# Editing a nanobody against YdaQ

The target is the uncharacterized protein YdaQ from *Escherichia coli*.

Target sequence: MAQVIFNEEWMVEYGLMLRTGLGARQIEAYRQNCWVEGFHFKRVSPLGKPDSKRGIIWYNYPKINQFIKDS

Starting nanobody, numbered sequentially along the chain: QWQLVESGGGLVQAGGSLRLSCTASGFTGILDIMGWYRQTAGNEREWVAFITLGGKAYYADSVKGRFTISRDNAKNTVYLQMNSLKPEDTAVYYCATKVRGQPAPNGSGFYWGQGTPVTVSS

A model of the two together, with the target as the first chain:
Amino acid sequence: MAQVIFNEEWMVEYGLMLRTGLGARQIEAYRQNCWVEGFHFKRVSPLGKPDSKRGIIWYNYPKINQFIKDS
Amino acid sequence: QWQLVESGGGLVQAGGSLRLSCTASGFTGILDIMGWYRQTAGNEREWVAFITLGGKAYYADSVKGRFTISRDNAKNTVYLQMNSLKPEDTAVYYCATKVRGQPAPNGSGFYWGQGTPVTVSS
């Protein structure tokens, strides 16, 4: 049976916590030590502005799963 | 004091090639991830490629098949071979690295180079 595999599925921190069971502290540690901005996560302004310094962090769940698989 | 020094940027005609280099020095830890980002005026930095200590390489969709990232761990140097260059590849290219257990105290955890400009003319 063919399985649909999503290449991108973006969620904010709370969604990632619910999906993975990771705590906020663990997610921060992975983001700072292991994950790559632009690949595993990105900052997106809620107002759509190009300045990302104040944006919300969105995580690409399939890429995070790939990180776990490859670890 | 640590440094990341990029070189190899410049002006090139569309369809041409450039090879960027970035040498890390002064770090007191292992450089786990080395990579490249690029930025055009008025836009956020865009991830281009990264390579792990073990040599596994990852690419943004926009550069797959045209760009090749490699690293020389003995020299703490990362390279970006850019072939079949297009005008949309015009940007300032930044070297980036993560140090094992010592992420930079910023949102990304990367230490950043100063950037090297690349201009691809029609």
């Amino acid at each position: 049976m063919a399985q649909v595999i999503f290449n991108e599925e973006w969620m904010v921190e709370y969604g990632l916590m619910l999906r993975t069971g990771l705590g906020a502290r663990q997610i921060e540690a992975y983001r700072q030590n292991c994950w790559v901005e632009g690949f595993h996560f990105k900052r997106v302004s809620p107002l759509g502005k190009p300045d990302s310094k104040r944006g919300i962090i969105w995580y690409n769940y399939p890429k995070i799963n790939q990180f776990i698989k490859d670890s | 004091q640590w440094q990341l020094v990029e070189s190899g940027g410049g002006l090139v005609q569309a369809g041409g090639s450039l090879r960027l280099s970035c040498t890390a020095s002064g770090f007191t830890g292992i450089l786990d991830i080395m990579g490249w980002y690029r930025q055009t005026a008025g836009n956020e930095r865009e991830w281009v490629a990264f390579i792990t200590l073990g040599g596994k390489a990852y690419y943004a969709d926009s550069v797959k098949g045209r760009f090749t990232i490699s690293r020389d761990n003995a020299k703490n140097t990362v390279y970006l071979q850019m072939n079949s260059l297009k005008p949309e590849d015009t940007a300032v290219y930044y070297c980036a690295t993560k140090v094992r257990g010592q992420p930079a105290p910023n949102g990304s955890g990367f230490y950043w180079g100063q950037g090297t400009p690349v201009t691809v003319s029609s």

All structures and binding effects described here are computed predictions, and none has been measured.

## I30G and Y58N

What happens when the starting nanobody takes I30G in CDR1 and Y58N in CDR2? Predicted affinity is higher, and this variant becomes the template, the design on which further edits are made. Position 30 has no steady target contact before or after. N58 still lies against the target's F39 but gives up the tyrosine's hydrogen bond to D70. These contacts do not explain the gain, and neither edit can be credited alone.

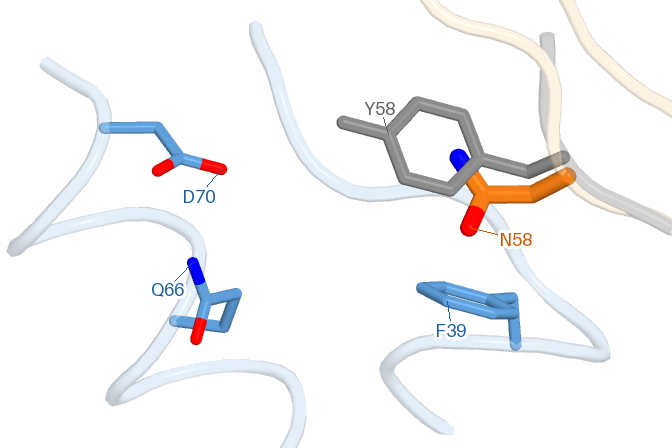
Y58N, with the old side chain in gray, the new one in orange and the target's F39, Q66 and D70 in blue. Throughout, dashed lines are the polar contacts of just the one model drawn; only those that persist from model to model count as bonds in the text.

## G107F

How does CDR3 respond to an added aromatic ring, G107F? The edit is predicted to be advantageous and joins the template. The glycine backbone hydrogen-bonds to the target's R43. The phenylalanine backbone bonds to Q32 instead, as the binder's G109 lets go of it, and the residue settles against the target's E37, F41, R43 and I57. Covering that partly nonpolar patch plausibly helps in this template.

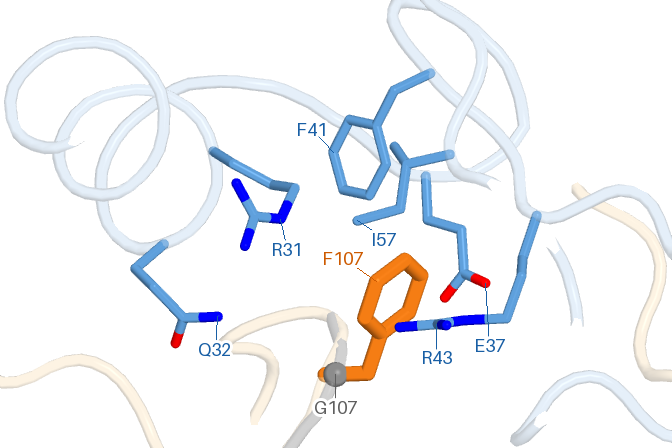
G107F among the target's R31, Q32, E37, F41, R43 and I57.

## F50L

What does trading a ring for a branched chain, F50L, do in CDR2? Predicted affinity is much lower, so F50 stays. Both residues touch the target's V36 and F39, but the binder's Y37 and S108 no longer rest against the target's E37. Leucine may fill the space differently enough to unsettle nearby contacts.

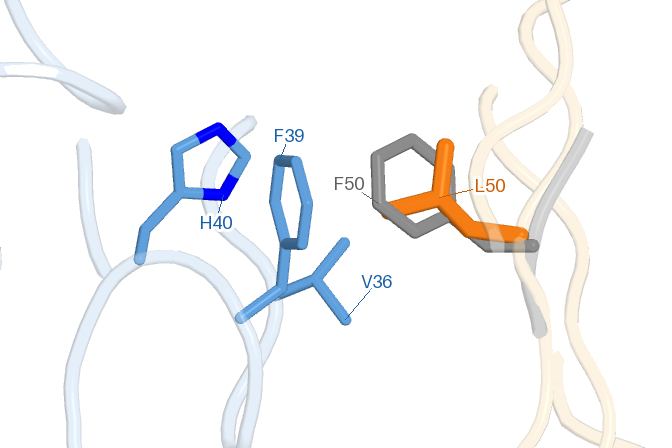
F50L beside the target's V36, F39 and H40.

## P103H

And if CDR3 exchanges a proline for histidine, P103H? This is predicted to be damaging, and the template keeps P103. Proline leans on the target's Q32 and N33, whereas histidine contacts only Q32, adding a hydrogen bond. That bond may not repay the loss of the N33 contact and of proline's restraint on the loop.

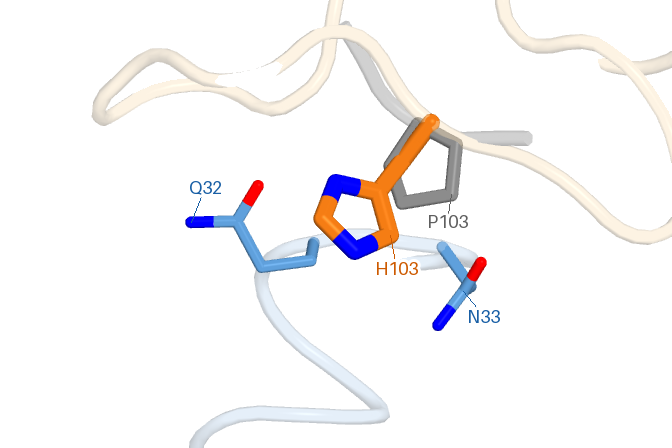
P103H with the target's Q32 and N33.

## K56N

What follows from removing a CDR2 charge with K56N? Predicted affinity is about the same, and the edit is not carried forward. Lysine forms a salt bridge with the target's D70, which asparagine scarcely reaches. The bridge seems to contribute little, as is common where water competes for the charges.

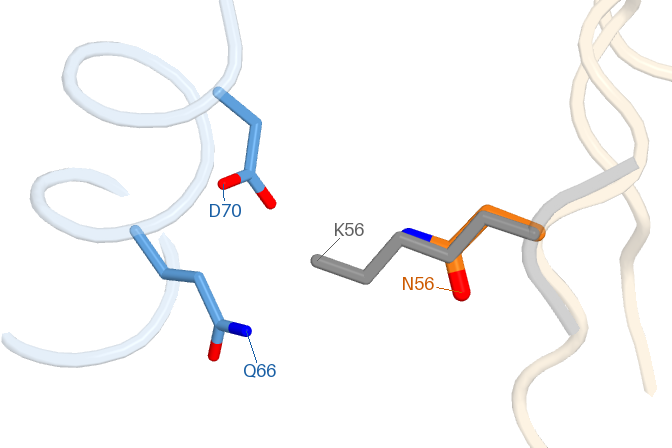
K56N near the target's Q66 and D70.

## I33Y

How does I33Y fare in CDR1? It lowers predicted affinity and is set aside. In this template isoleucine only grazes the target's C34 and V36, while tyrosine sits against V36. The fuller contact does not explain the loss, though the larger ring may be awkward to accommodate.

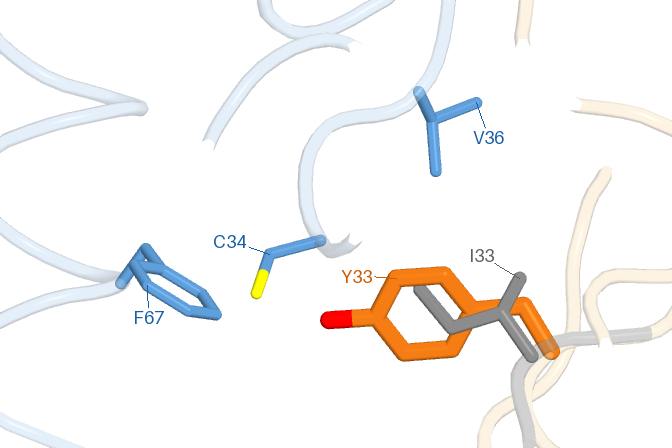
I33Y with the target's C34, V36 and F67.

## F50H

What about a smaller, more polar ring in CDR2, F50H? Predicted affinity is higher, and H50 enters the template. Histidine preserves the contacts with the target's V36 and F39. Elsewhere, the binder's E44 gains a hydrogen bond to the target's D51 backbone, and F107 reaches the target's R31. Set beside leucine, this suggests that a flat ring matters more here than hydrophobicity.

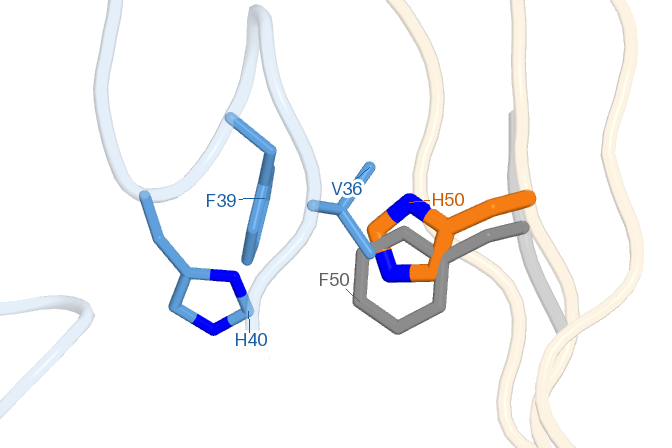
F50H next to the target's V36, F39 and H40.

## F107G

With H50 in place, what does the reversal F107G do? It is predicted to be tolerated, with no clear change, and the template retains F107. Glycine gives up close contact with the target's R31, E37, F41, R43 and I57, and the backbone bond to Q32 passes back to the binder's G109. The loop may compensate in this way, and the ring's earlier benefit appears to depend on context.

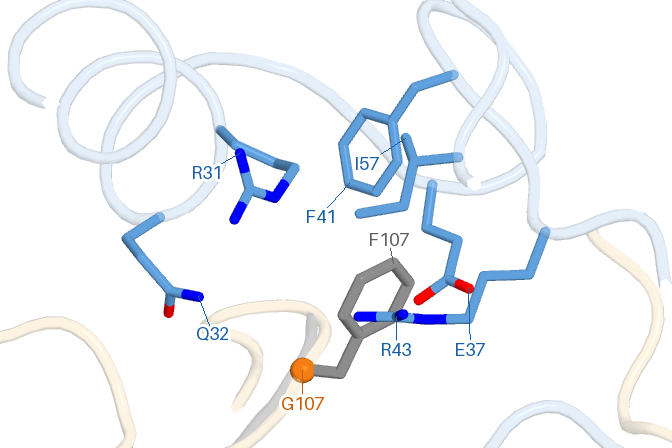
F107G among the target's R31, Q32, E37, F41, R43 and I57.

## H50M and N58L

Suppose CDR2 becomes more hydrophobic through H50M and N58L: what then? Predicted affinity is far lower, and both edits are dropped. Leucine touches the target's F39 as asparagine does, but methionine keeps V36 and loses F39. The binder's E44 also parts from the target's P50 and D51. This fits a preference for a ring at 50, although N58L could share the blame.

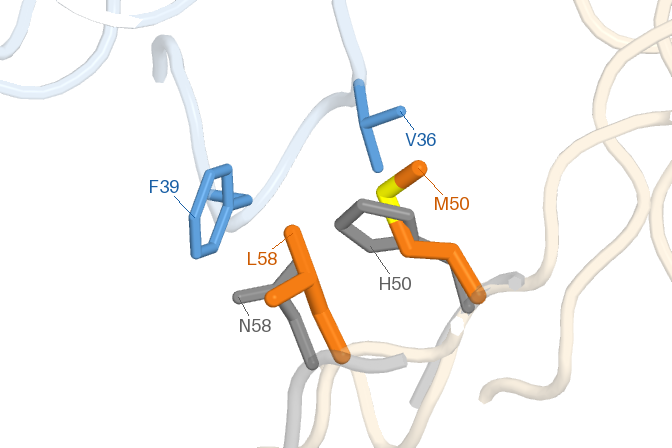
H50M and N58L with the target's V36 and F39.

## G109Q

What comes of giving a CDR3 glycine a polar side chain, G109Q? The edit is predicted to be severely damaging, so G109 remains. Glycine just brushes the target's Q32, while glutamine lies against R31 and F41. Meanwhile the binder's P103 loses the target's N33, and N106 loses its backbone bond to Q32. Making room for the side chain probably rearranges the loop.

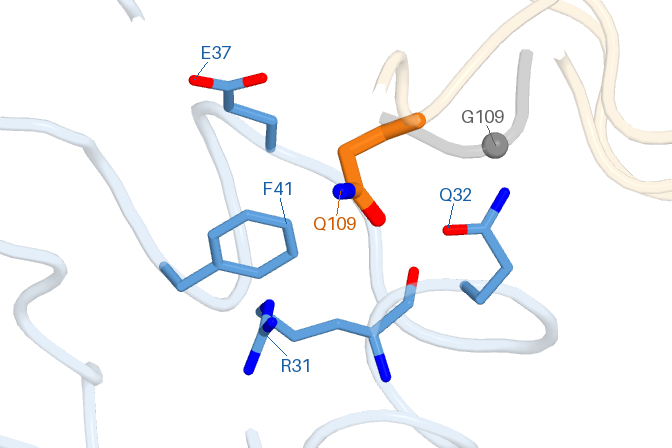
G109Q near the target's R31, Q32, E37 and F41.

## N106Q and S108K

How do N106Q and S108K act together in CDR3? They leave predicted affinity much lower, and the template stands. Lysine adds a salt bridge to the target's E37, which serine simply touches. However, Q106 lacks asparagine's backbone bond to the target's Q32, and the binder's Y37 no longer nestles against E37. The new charge pair may come at the expense of existing contacts, but the edits cannot be separated.

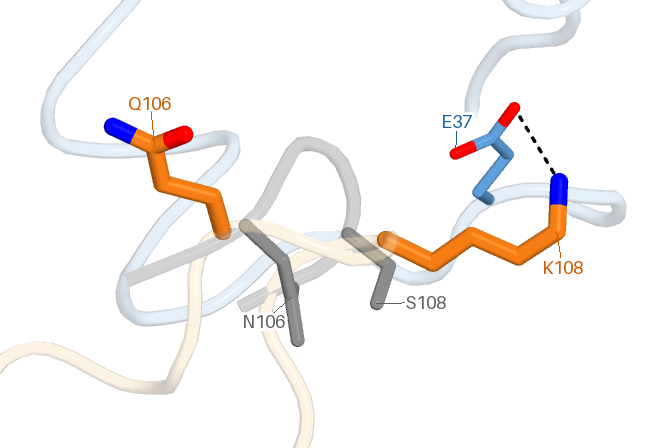
S108K and N106Q with the target's E37.

## K98S

What if a CDR3 lysine is shortened by K98S? Predicted affinity is lower, and K98 is kept. Lysine hydrogen-bonds to the target's backbone at R31, Q32 and W35, around the end of a helix, while serine makes no lasting contact. Exposed carbonyls suit an ammonium group, and serine is presumably too short to reach them.

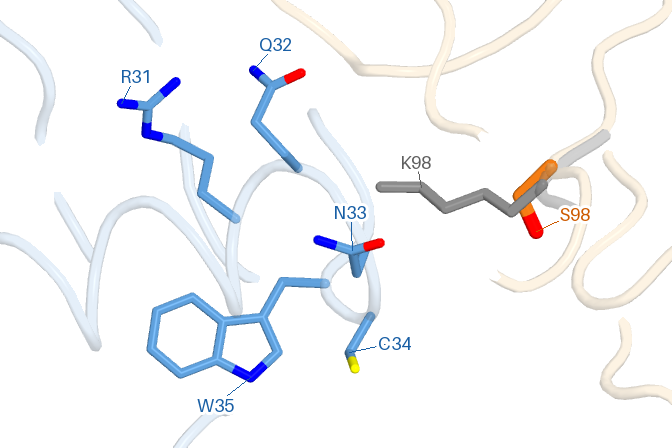
K98S beside the target's R31, Q32, N33, C34 and W35.

## S108H

Where does S108H leave the design? Predicted affinity is essentially unchanged, and the template keeps serine. Histidine maintains the contact with the target's E37 and adds F41, while the binder's F107 loses the target's R31. Gains and losses may roughly cancel.

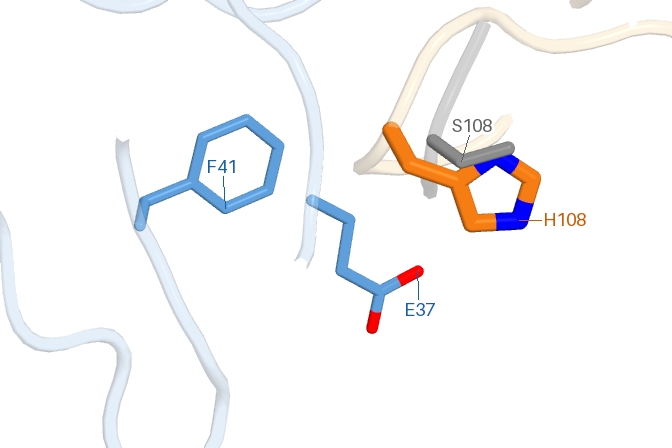
S108H with the target's E37 and F41.

## K98H

How does a ring that can donate hydrogen bonds compare with lysine, in K98H? The swap is predicted to be damaging and is not adopted. Histidine bonds to the target's N33 backbone and touches N33 and C34, but the bonds to R31, Q32 and W35 disappear. As with serine, lysine's reach and charge seem to be missed.

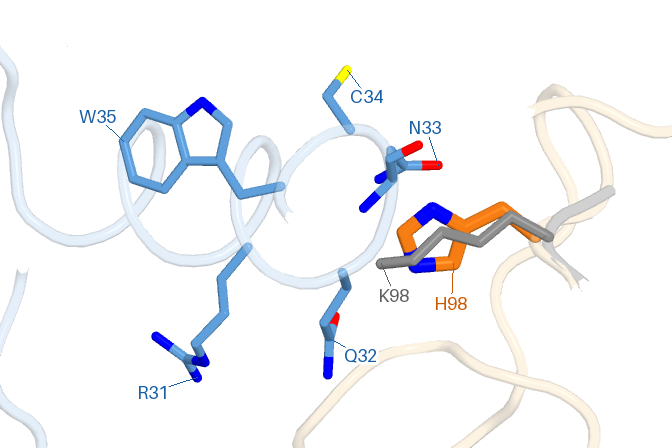
K98H alongside the target's R31, Q32, N33, C34 and W35.

## H50F and S108R

What results from pairing the reversal H50F with S108R? Predicted affinity is sharply lower, and neither edit is kept. F50 touches the target's H40 as well as V36 and F39. Arginine forms a salt bridge with the target's E37, and the binder's Y37 again loses its snug fit there. The earlier comparison at 50 suggests that H50F explains part of the loss. The resemblance to the S108K variant casts suspicion on long cations at 108, without proving the case.

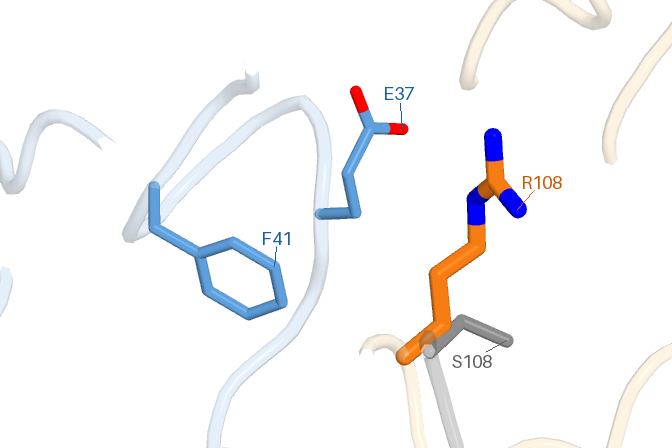
S108R near the target's E37 and F41.

## K98W and F107E

What do K98W and F107E do to CDR3's hold on the target? The pair is predicted to be highly damaging and is discarded. The variant cannot be placed reliably on YdaQ, so its contacts are unknown. Losing lysine's bonds to the target backbone could hurt, as could bringing an acid near the target's E37, but both ideas are conjecture.

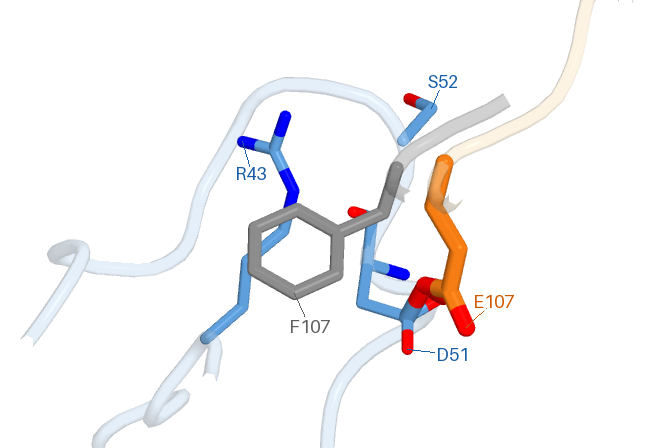
F107E, with the old binder laid onto the new pose, near the target's R43, D51 and S52.

## I33M

How does a flexible chain, I33M, sit in CDR1? It is predicted to be tolerated, without a gain, so I33 stays. Both residues contact the target's V36. Given the tyrosine result, this position may prefer a moderately sized aliphatic side chain.

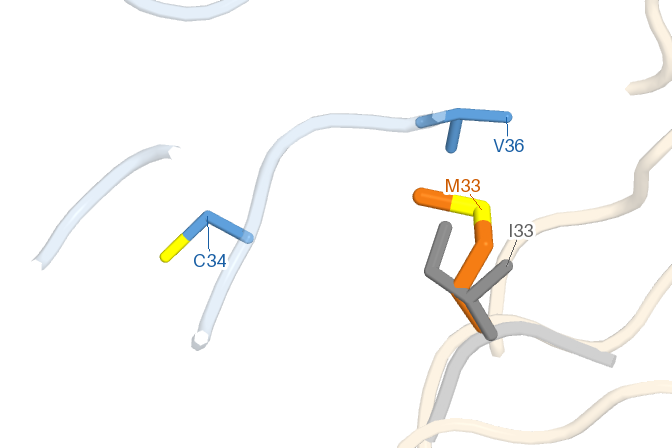
I33M with the target's C34 and V36.

## Q102H

What is the effect of Q102H in CDR3? Predicted affinity holds level, and the template is unchanged. Glutamine and histidine alike only skim the target's N33, which suggests that this peripheral position contributes little.

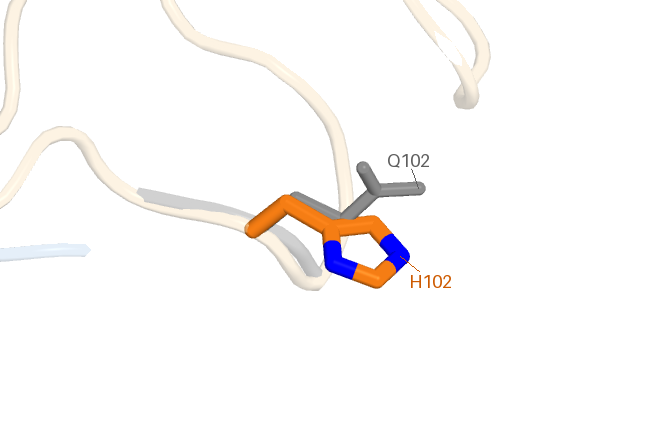
Q102H, with no target residue close enough to be drawn.

## The design with I30G, F50H, Y58N and G107F

The best design overall is the template established by F50H. Its predicted affinity is far higher than that of the starting nanobody, and its interface is modelled with moderate confidence.

Final sequence: QWQLVESGGGLVQAGGSLRLSCTASGFTGGLDIMGWYRQTAGNEREWVAHITLGGKANYADSVKGRFTISRDNAKNTVYLQMNSLKPEDTAVYYCATKVRGQPAPNFSGFYWGQGTPVTVSS

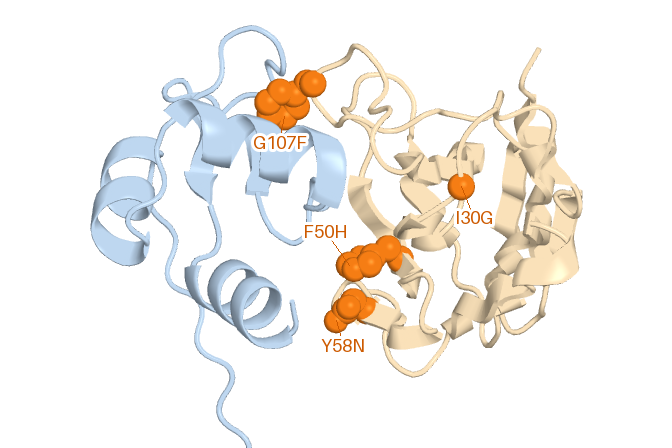
The whole final complex, with the target in pale blue, the binder in pale orange and the side chains that differ from the start as orange spheres.

## What YdaQ wants from a binder

The predictions favor a binder that covers the target's stretch from R31 to F39. At its helical end, they favor the long, positive K98 for hydrogen bonds to the target backbone, with proline at 103, glycine at 109 and a backbone bond from N106 to the target's Q32. Phenylalanine at 107 covers the target's F41 and I57, although glycine does about as well once H50 is present.

Over the target's V36 and F39, the predictions favor a flat ring at 50, histidine above phenylalanine, and isoleucine or methionine at 33. The binder's Y37, W47 and F110 also line this stretch but are never varied. G30 and N58 are supported only as a pair, while 56 and 102 tolerate the replacements tried and 108 accepts serine or histidine.

The predictions argue against aliphatic residues at 50, tyrosine at 33, and the tested replacements of K98, P103 and G109. Less directly, they disfavor lysine or arginine at 108. An added salt bridge or hydrogen bond is no assurance of higher predicted affinity here, especially when it displaces contacts that the binder already makes.